Target, an AAA ATPase from Thermogladius (possibly a single domain of it): MPTELRRLVSGSPTTLFYGPAAAGKTNILISLAREFCVFGKRCVFISTEGTLHYDKIAKAGVGFGNVEFADVVDFDVFAELLLKLSSATVFNYVFIDSINALYRPIATRADVLSKYLFTLAKLYNYSLRGGRVVASAQVRVGEDGELEASGFKLLDYYFDTIFQVNFEGSKRFIRLEKPPNQKLKVYFRVGDEGAVFY

Starting binder, an 85-residue minibinder: NKLNYLIDIDEDEDGDEVRISVELDDEELREELEEELEDFLKKIDDDGTGYKVVIEGGKVIVYITKKEYVRKVLNKIFNFIEENQ

Structure prediction before any mutation:
């Protein structure tokens, strides 16, 4: 793990990784969980991505003893879980892969928007009490091949550090997007144990 | 007794103004929320031009032109809602 990437994530109360499908967001979150969920740390890793997350954990082997894993497929269950975790002070890190997957399909409902915003606010309050939130977000590739940022505005209000994860030819990259006054770009590949940095 | 509420948030075409609306059924709570938001924003906005708070049509509406206030305002709204559950 590049030293500057590790420092930016550990130094930020809330960190978001956004990008298109298959760009490697899950692999990055798994590598970060392995890096940060060490002695004396307790972590939770919430997945809305199904069995792919489970396969990576199994292939990664031992090293996740301090990580509690949850697999969630329903928005209301997801929101309630995050609210419970946000009110508790036992976890040092909450990893969420992905924070918007269950919200996006039903985002036009006013009651869903209200609940999603409340959930984000409680996660932010948890981070003010010393917790750390590390999340991934799905984006849609537009008709012109560009990333559509329309799903980000709500997340941008609540995440202090934001990275884009994307392809550049045959390579994958992580690029710092927020805060805009700092620069970082690193290349990686998908490996058996998560992200492998060059 | 849970407080019924609906929140909406949007930006204008240029992204220069954020509007947060909070629908509440109780007139007294709308007045209390408006007062709390006004008092908070008055303290943090040094020139008084970064916000406007109104009550209209069953809603408390906050207009914000300094985007760094958005998260703080949402936090105040949700704390208010929780305190009045």
């Amino acid at each position: 793990m590049p030293t500057e990437l590790r420092r930016l994530v550990s130094g930020s109360p809330t960190t978001l990784f956004y990008g298109p499908a298959a760009a490697g967001k899950t692999n990055i979150l798994i590598s970060l969980a392995r890096e940060f969920c060490v002695f004396g740390k307790r972590c939770v890793f919430i997945s809305t991505e199904g069995t792919l997350h489970y396969d990576k954990i199994a292939k990664a082997g031992v090293g996740f003893g301090n990580v509690e894993f949850a697999d969630v497929v329903d928005f209301d269950v997801f929101a309630e879980l995050l609210l419970k975790l946000s009110s508790a002070t036992v976890f040092n890190y909450v990893f969420i892969d992905s924070i918007n997957a269950l919200y996006r399909p039903i985002a036009t409902r006013a009651d869903v928007l209200s609940k999603y915003l409340f959930t984000l606010a409680k996660l932010y309050n948890y981070s003010l009490r010393g917790g750390r939130v590390v999340a991934s977000a799905q984006v849609r590739v537009g008709e012109d091949g560009e990333l559509e940022a329309s799903g980000f505005k709500l997340l941008d209000y609540y995440f202090d550090t934001i990275f884009q994860v994307n392809f550049e030819g045959s390579k994958r990259f992580i690029r710092l997007e927020k805060p805009p006054n700092q620069k970082l770009k690193v290349y990686f590949r998908v490996g058996d144990e998560g992200a492998v940095f060059y | 007794n849970k407080l019924n509420y609906l929140i909406d948030i949007d930006e204008d075409e240029d992204g220069d103004e954020v509007r947060i609306s909070v629908e509440l059924d109780d007139e007294e709570l709308r007045e209390e929320l408006e007062e709390e938001l006004e008092d908070f924003l008055k303290k943090i906005d040094d020139d008084g031009t970064g916000y406007k708070v109104v009550i209209e049509g069953g809603k408390v509406i906050v207009y914000i032109t300094k985007k760094e206030y958005v998260r703080k305002v949402l936090n105040k709204i949700f704390n208010f809602i929780e305190e009045n559950q």

The site is mostly helical. One stretch of the target, from A110 to L128, presents the hydrophobic L117, F118 and A121 along with S114, K122, Y124 and N125. Another supplies K153, L154, Y157 and Y158 and runs into a loop bearing D160. The binder meets this surface with its first strand (L6, I7, I9, E11) and its second helix (K67, V70, R71, L74, F78, E82). All structures and binding effects here are computed predictions, and none has been measured.

Round 1 makes K67E and V70I in the binder's second helix, for a predicted loss against the starting design. E67 replaces a like-charge encounter with target K153 by a salt bridge, but itself lies near the negative target D156. I70 packs on target Y157 as valine did. The new repulsion or the extra bulk could be responsible, and the pair does not separate them.

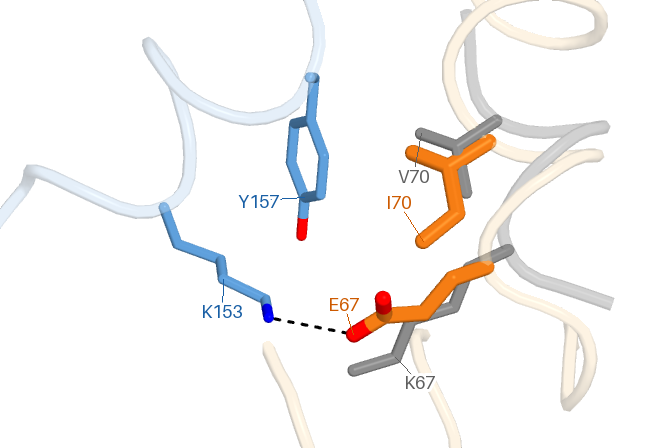
K67E and V70I beside target K153 and Y157, with old side chains in gray, new ones in orange and target residues in blue. Only one of the repeated predictions is pictured each time, with dashes for its possible hydrogen bonds; the text goes by what most predictions agree on, which may be fewer bonds.

Round 2 tries E56D in the third strand, and predicted binding is essentially unchanged. Neither acid makes a lasting contact with the target, so the starting design remains the current lead.

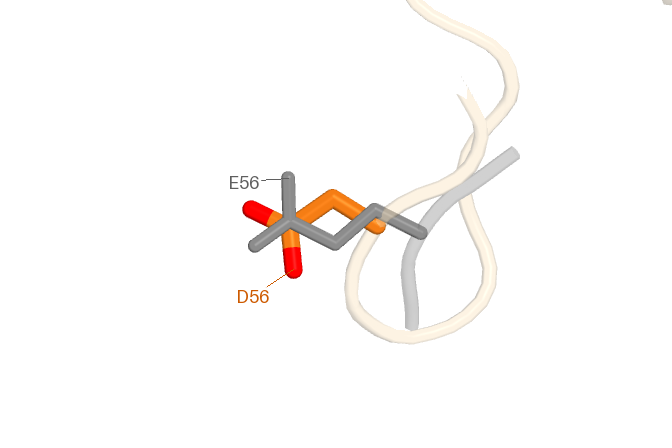
E56D, with no target residue near enough to draw.

In round 3, N75H in the second helix is computed to be favorable. Asparagine only grazed target N125, whereas histidine packs against both Y124 and N125, and its broader, flat ring plausibly covers this partly polar patch better. Elsewhere, binder I7 and I9 gain packing on target L117 and binder V18 on Y157, while binder R71 gives up hydrogen bonds to Y124 and the Y157 backbone. The benefit may therefore include a resettling of the interface. The H75 design becomes the current lead.

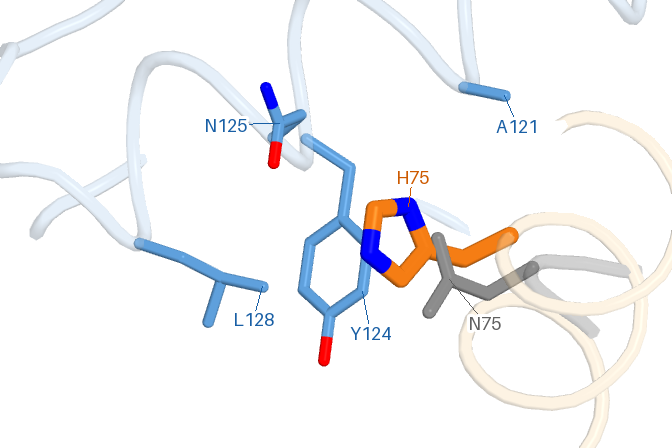
N75H with target A121, Y124, N125 and L128.

Round 4 combines K72V and F78L and gives a large predicted loss. Binder position 72 only brushes target Y124 with either side chain. F78 lay across target L117, F118 and A121, and the smaller leucine no longer reaches L117. Binder H75 also loses its packing on N125, and E82 its packing on F118. Poorer coverage of the hydrophobic patch is a likely cause, though K72V may contribute.

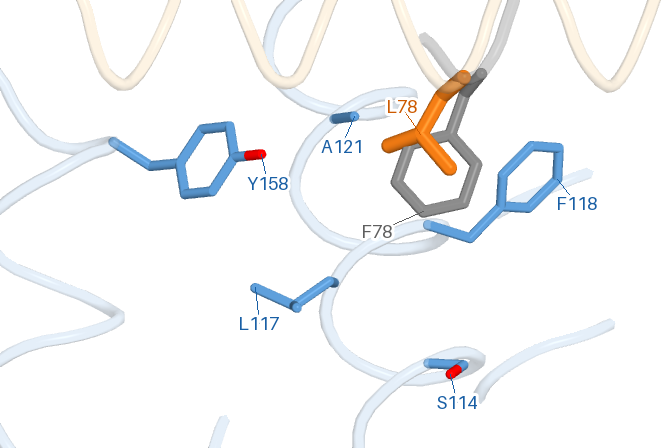
F78L with target S114, L117, F118, A121 and Y158.

F78Y, alone in round 5, is computed to be unfavorable. Tyrosine keeps the packing on target L117, F118 and A121 and adds a hydrogen bond to the S114 backbone. Binder R71 gains packing on Y157, and H75 a hydrogen bond to N125. These contacts do not explain the loss, although a hydroxyl in greasy surroundings may cost more to strip of water than its bond repays.

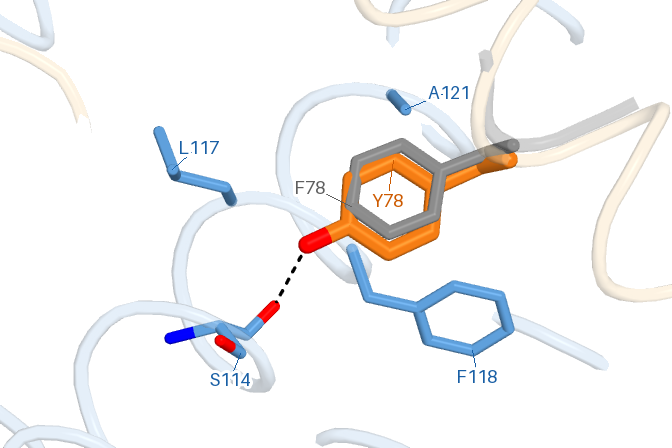
F78Y with target S114, L117, F118 and A121.

Round 6 pairs E11D with F78L, and the predicted loss is large. In the first strand, D11 keeps the salt bridge to target K153 and the hydrogen bond to Y157, but stops packing on that ring. L78 now holds only F118, and binder H75 trades its packing on Y124 and N125 for a hydrogen bond to N125. Both F78L variants suggest that leucine underfills this spot, although neither tests it alone.

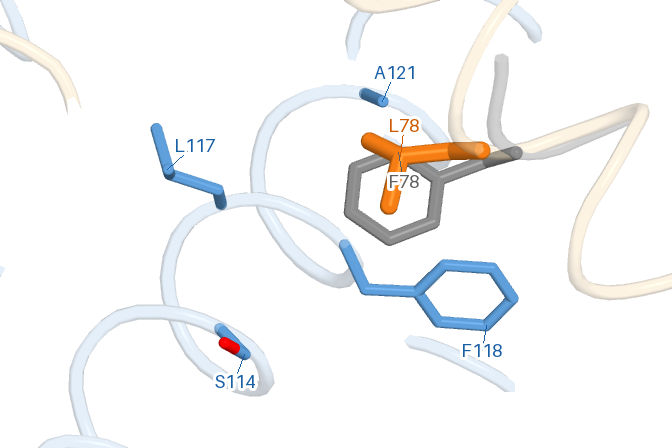
F78L with target S114, L117, F118 and A121.

Round 7 makes K67M, which is computed to be strongly unfavorable. Methionine removes the positive charge near target K153 and makes only glancing contact with Y157. Relieving a repulsion would ordinarily help, and the contacts offer no clear reason for the drop.

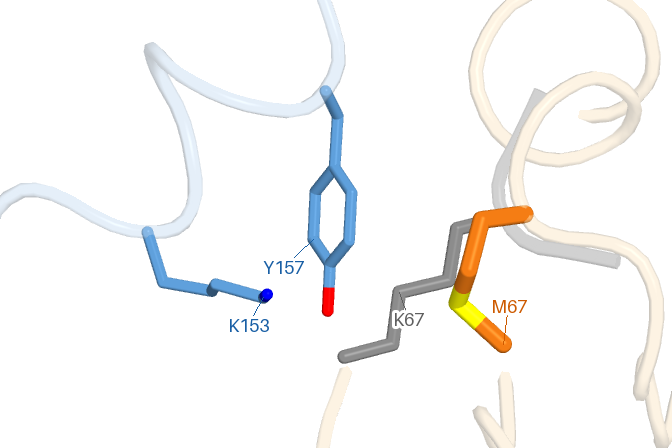
K67M with target K153 and Y157.

With I7V and K72L, round 8 leaves predicted binding about level. Binder V7 retains the packing on target L117 and the hydrogen bond to S114, which uses the binder's backbone and needs no particular side chain. L72 packs on target Y124 more fully than lysine did, with no evident net benefit. The round 3 design is still the current lead.

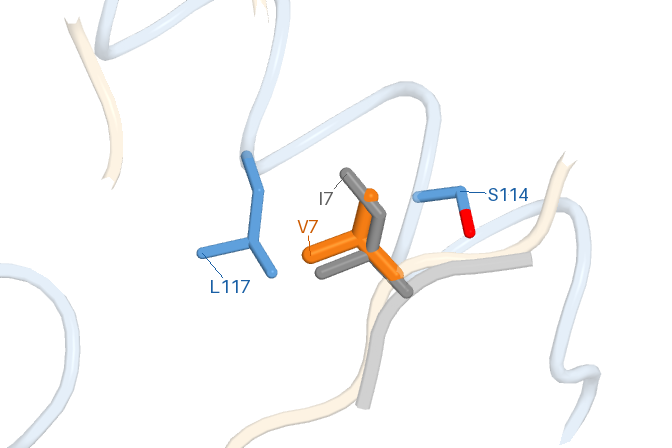
I7V with target S114 and L117.

Round 9 joins I7V with L74N and yields a predicted gain. V7 again preserves the contacts of isoleucine. In the second helix, L74 simply packed on target Y158, while N74 keeps that packing and adds hydrogen bonds to Y158 and to the L117 backbone. An amide can suit a largely hydrophobic site when it finds polar partners there. Binder K67 also comes to pack on Y157, as I9 loses that contact and E82 loses its packing on F118. The new bonds are an appealing explanation, but L74N is not tested alone. Both substitutions join H75 in the current lead.

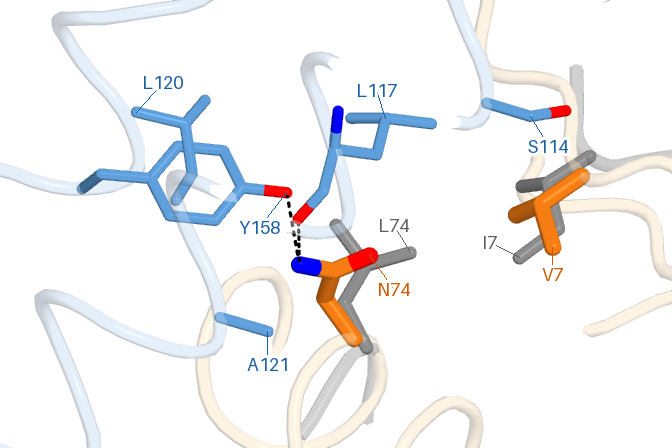
L74N and I7V with target S114, L117, L120, A121 and Y158.

Round 10 introduces I9V and R71P, with a large predicted loss. Binder I9 packed on target L113, L117 and L154, and valine exchanges L113 for Y157. P71 still packs on Y124 and Y158 but lacks arginine's salt bridge to target D160 and its hydrogen bond to the Y158 backbone. Binder N74 also loses its bond to L117 and its packing on Y158. Either substitution could contribute.

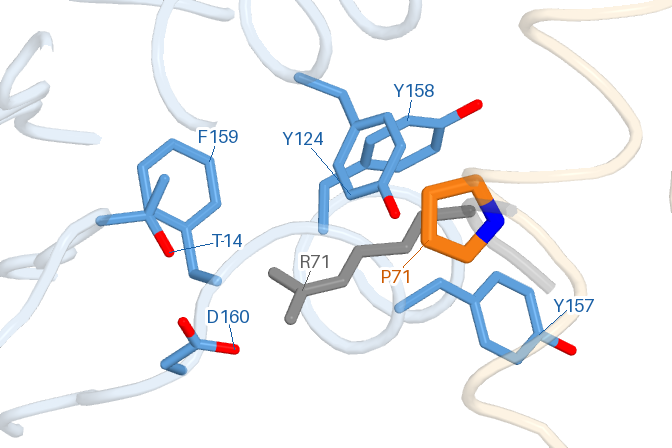
R71P with target T14, Y124 and Y157 through D160.

In round 11, R71P with I77T brings no appreciable predicted change. Proline again forfeits the D160 salt bridge and the Y158 backbone bond, and binder position 77 stays clear of the target. Binder L6 gains packing on D111, I9 shifts from L113 to Y157, K72 swaps packing on Y124 for a hydrogen bond, and N74 loses its bond to L117. These adjustments may offset one another, but the variant is not carried forward.

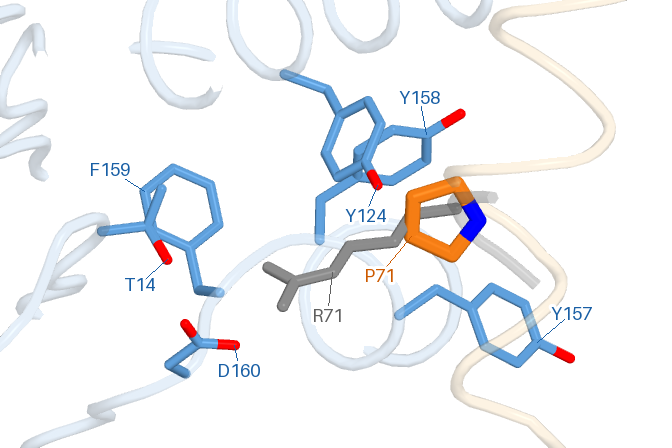
R71P with target T14, Y124 and Y157 through D160.

Round 12 places G58D in a binder loop and is computed to be neutral. Neither residue engages the target, so the added charge has no partner there, and the current lead keeps glycine.

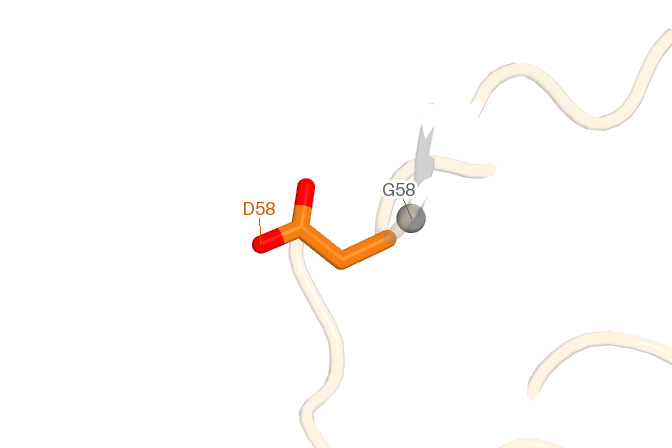
G58D, with no target residue in drawing range.

R71P on its own, in round 13, gives a predicted loss. Proline packs on target Y124, Y157 and Y158, but cannot replace the bonds that arginine made to D160 and the Y158 backbone. Binder I9 again moves from L113 to Y157, and E82 regains packing on F118. The missing polar links probably matter, though round 11 shows that their absence can be tolerated in another context. Proline may also strain the helix, since it has no backbone NH.

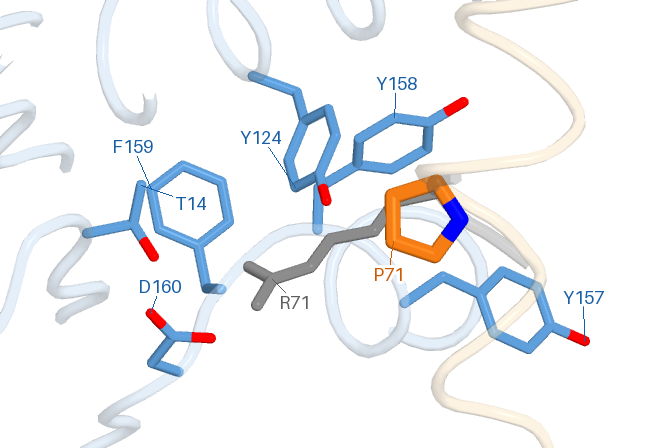
R71P with target T14, Y124 and Y157 through D160.

Round 14 tests V70K, computed to be strongly unfavorable. Binder V70 nestled against target Y157 and Y158, and with lysine the prediction finds no reliable binding arrangement, so new contacts cannot be assigned. A long, charged side chain presumably fits badly against these rings, particularly with target K153 nearby.

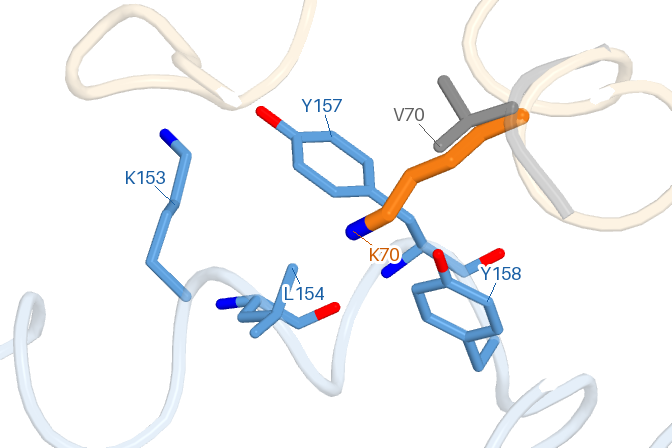
V70K laid onto the earlier design's pose, with target K153, L154, Y157 and Y158.

K67L in round 15 leaves predicted binding much as it was. Leucine packs on target Y157 as lysine does in the current lead, while binder N74 loses its hydrogen bond to Y158. The charge at 67 seems dispensable here. Methionine fared much worse on an earlier design, so hydrophobicity alone does not account for this position. K67 stays.

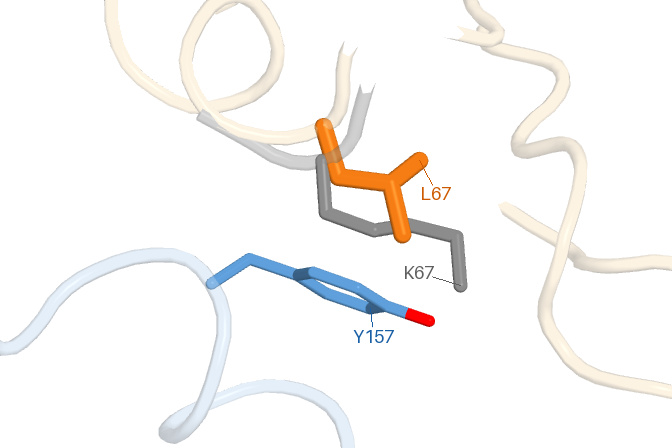
K67L with target Y157.

Round 16 couples E31K with R71P, for a predicted loss. Binder position 31, in the first helix, is out of contact with the target whichever charge it carries. P71 lacks the bonds to D160 and the Y158 backbone, and binder N74 loses its L117 bond and Y158 packing. The outcome resembles R71P alone, so the charge reversal is not needed to explain it.

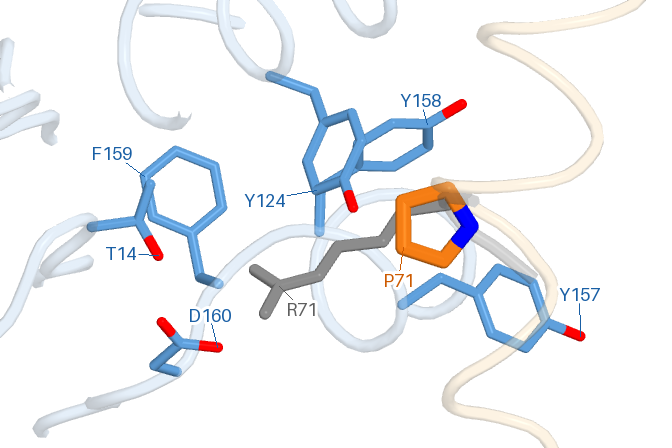
R71P with target T14, Y124 and Y157 through D160.

Round 17 makes E11D by itself, and the computed effect is negligible. The shorter acid still packs on target K153, forms the salt bridge with it and hydrogen-bonds to Y157. This points toward F78L as the main liability in round 6, although the background has changed since then. The current lead retains E11.

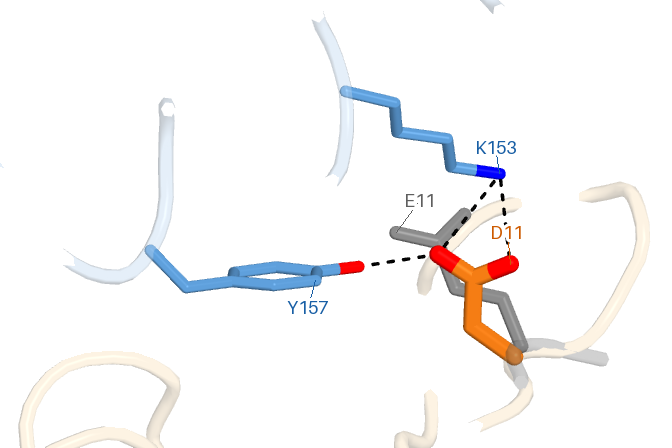
E11D with target K153 and Y157.

In round 18, S21T with R71P is computed to be unfavorable. Binder position 21, in the second strand, does not reach the target as serine or threonine. Proline once more removes the links to D160 and the Y158 backbone, and binder N74 is weakened in its contacts just as in round 16. The shared proline is the likely cause.

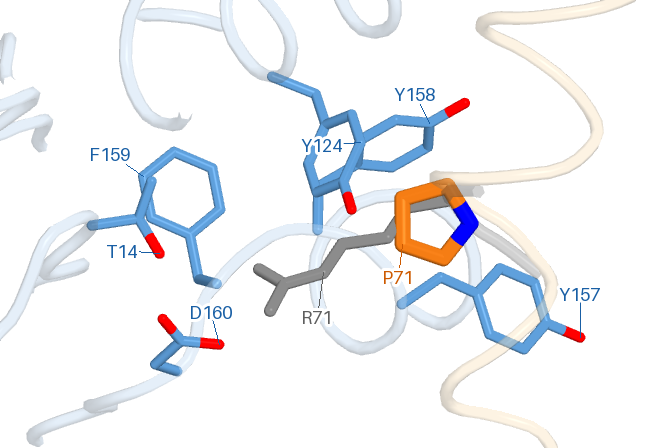
R71P with target T14, Y124 and Y157 through D160.

The best design overall is that of round 9, which carries I7V, L74N and N75H. It shows a predicted gain over the start, and its interface is modelled with confidence: NKLNYLVDIDEDEDGDEVRISVELDDEELREELEEELEDFLKKIDDDGTGYKVVIEGGKVIVYITKKEYVRKVNHKIFNFIEENQ

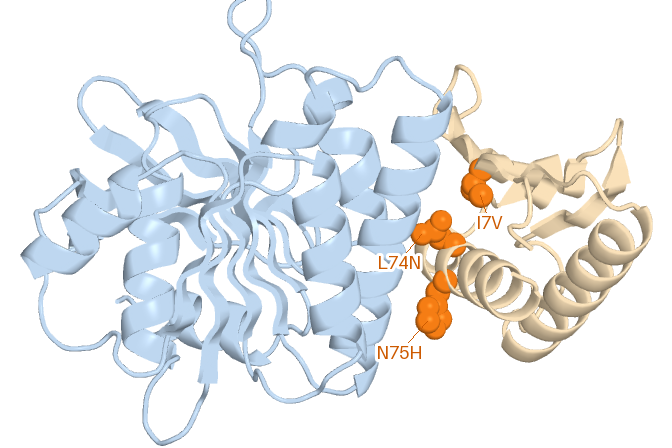
The final complex, with the target pale blue, the binder pale orange and side chains that differ from the start as orange spheres.

The predictions favor a binder whose helix covers the target's hydrophobic and aromatic surface and ties into the polar groups around it. On that helix they favor phenylalanine at 78 over target L117, F118 and A121, a compact nonpolar valine at 70 against Y157 and Y158, and histidine at 75 against Y124 and N125. Arginine at 71 reaches D160 and the Y158 backbone. Asparagine at 74, favored in company with V7, bonds to Y158 and the L117 backbone. Binder E82 pairs with target K122 but was never varied.

On the first strand, the favored pattern is a branched hydrophobic residue at 7 with its backbone bonded to target S114, isoleucine at 9 among L113, L117 and L154, and either acid at 11 for K153 and Y157. The predictions argue against lysine at 70, tyrosine or probably leucine at 78, methionine at 67 and, in most backgrounds tried, proline at 71. Substitutions away from the interface bring no predicted gain, and an added hydrogen bond or salt bridge does not guarantee one.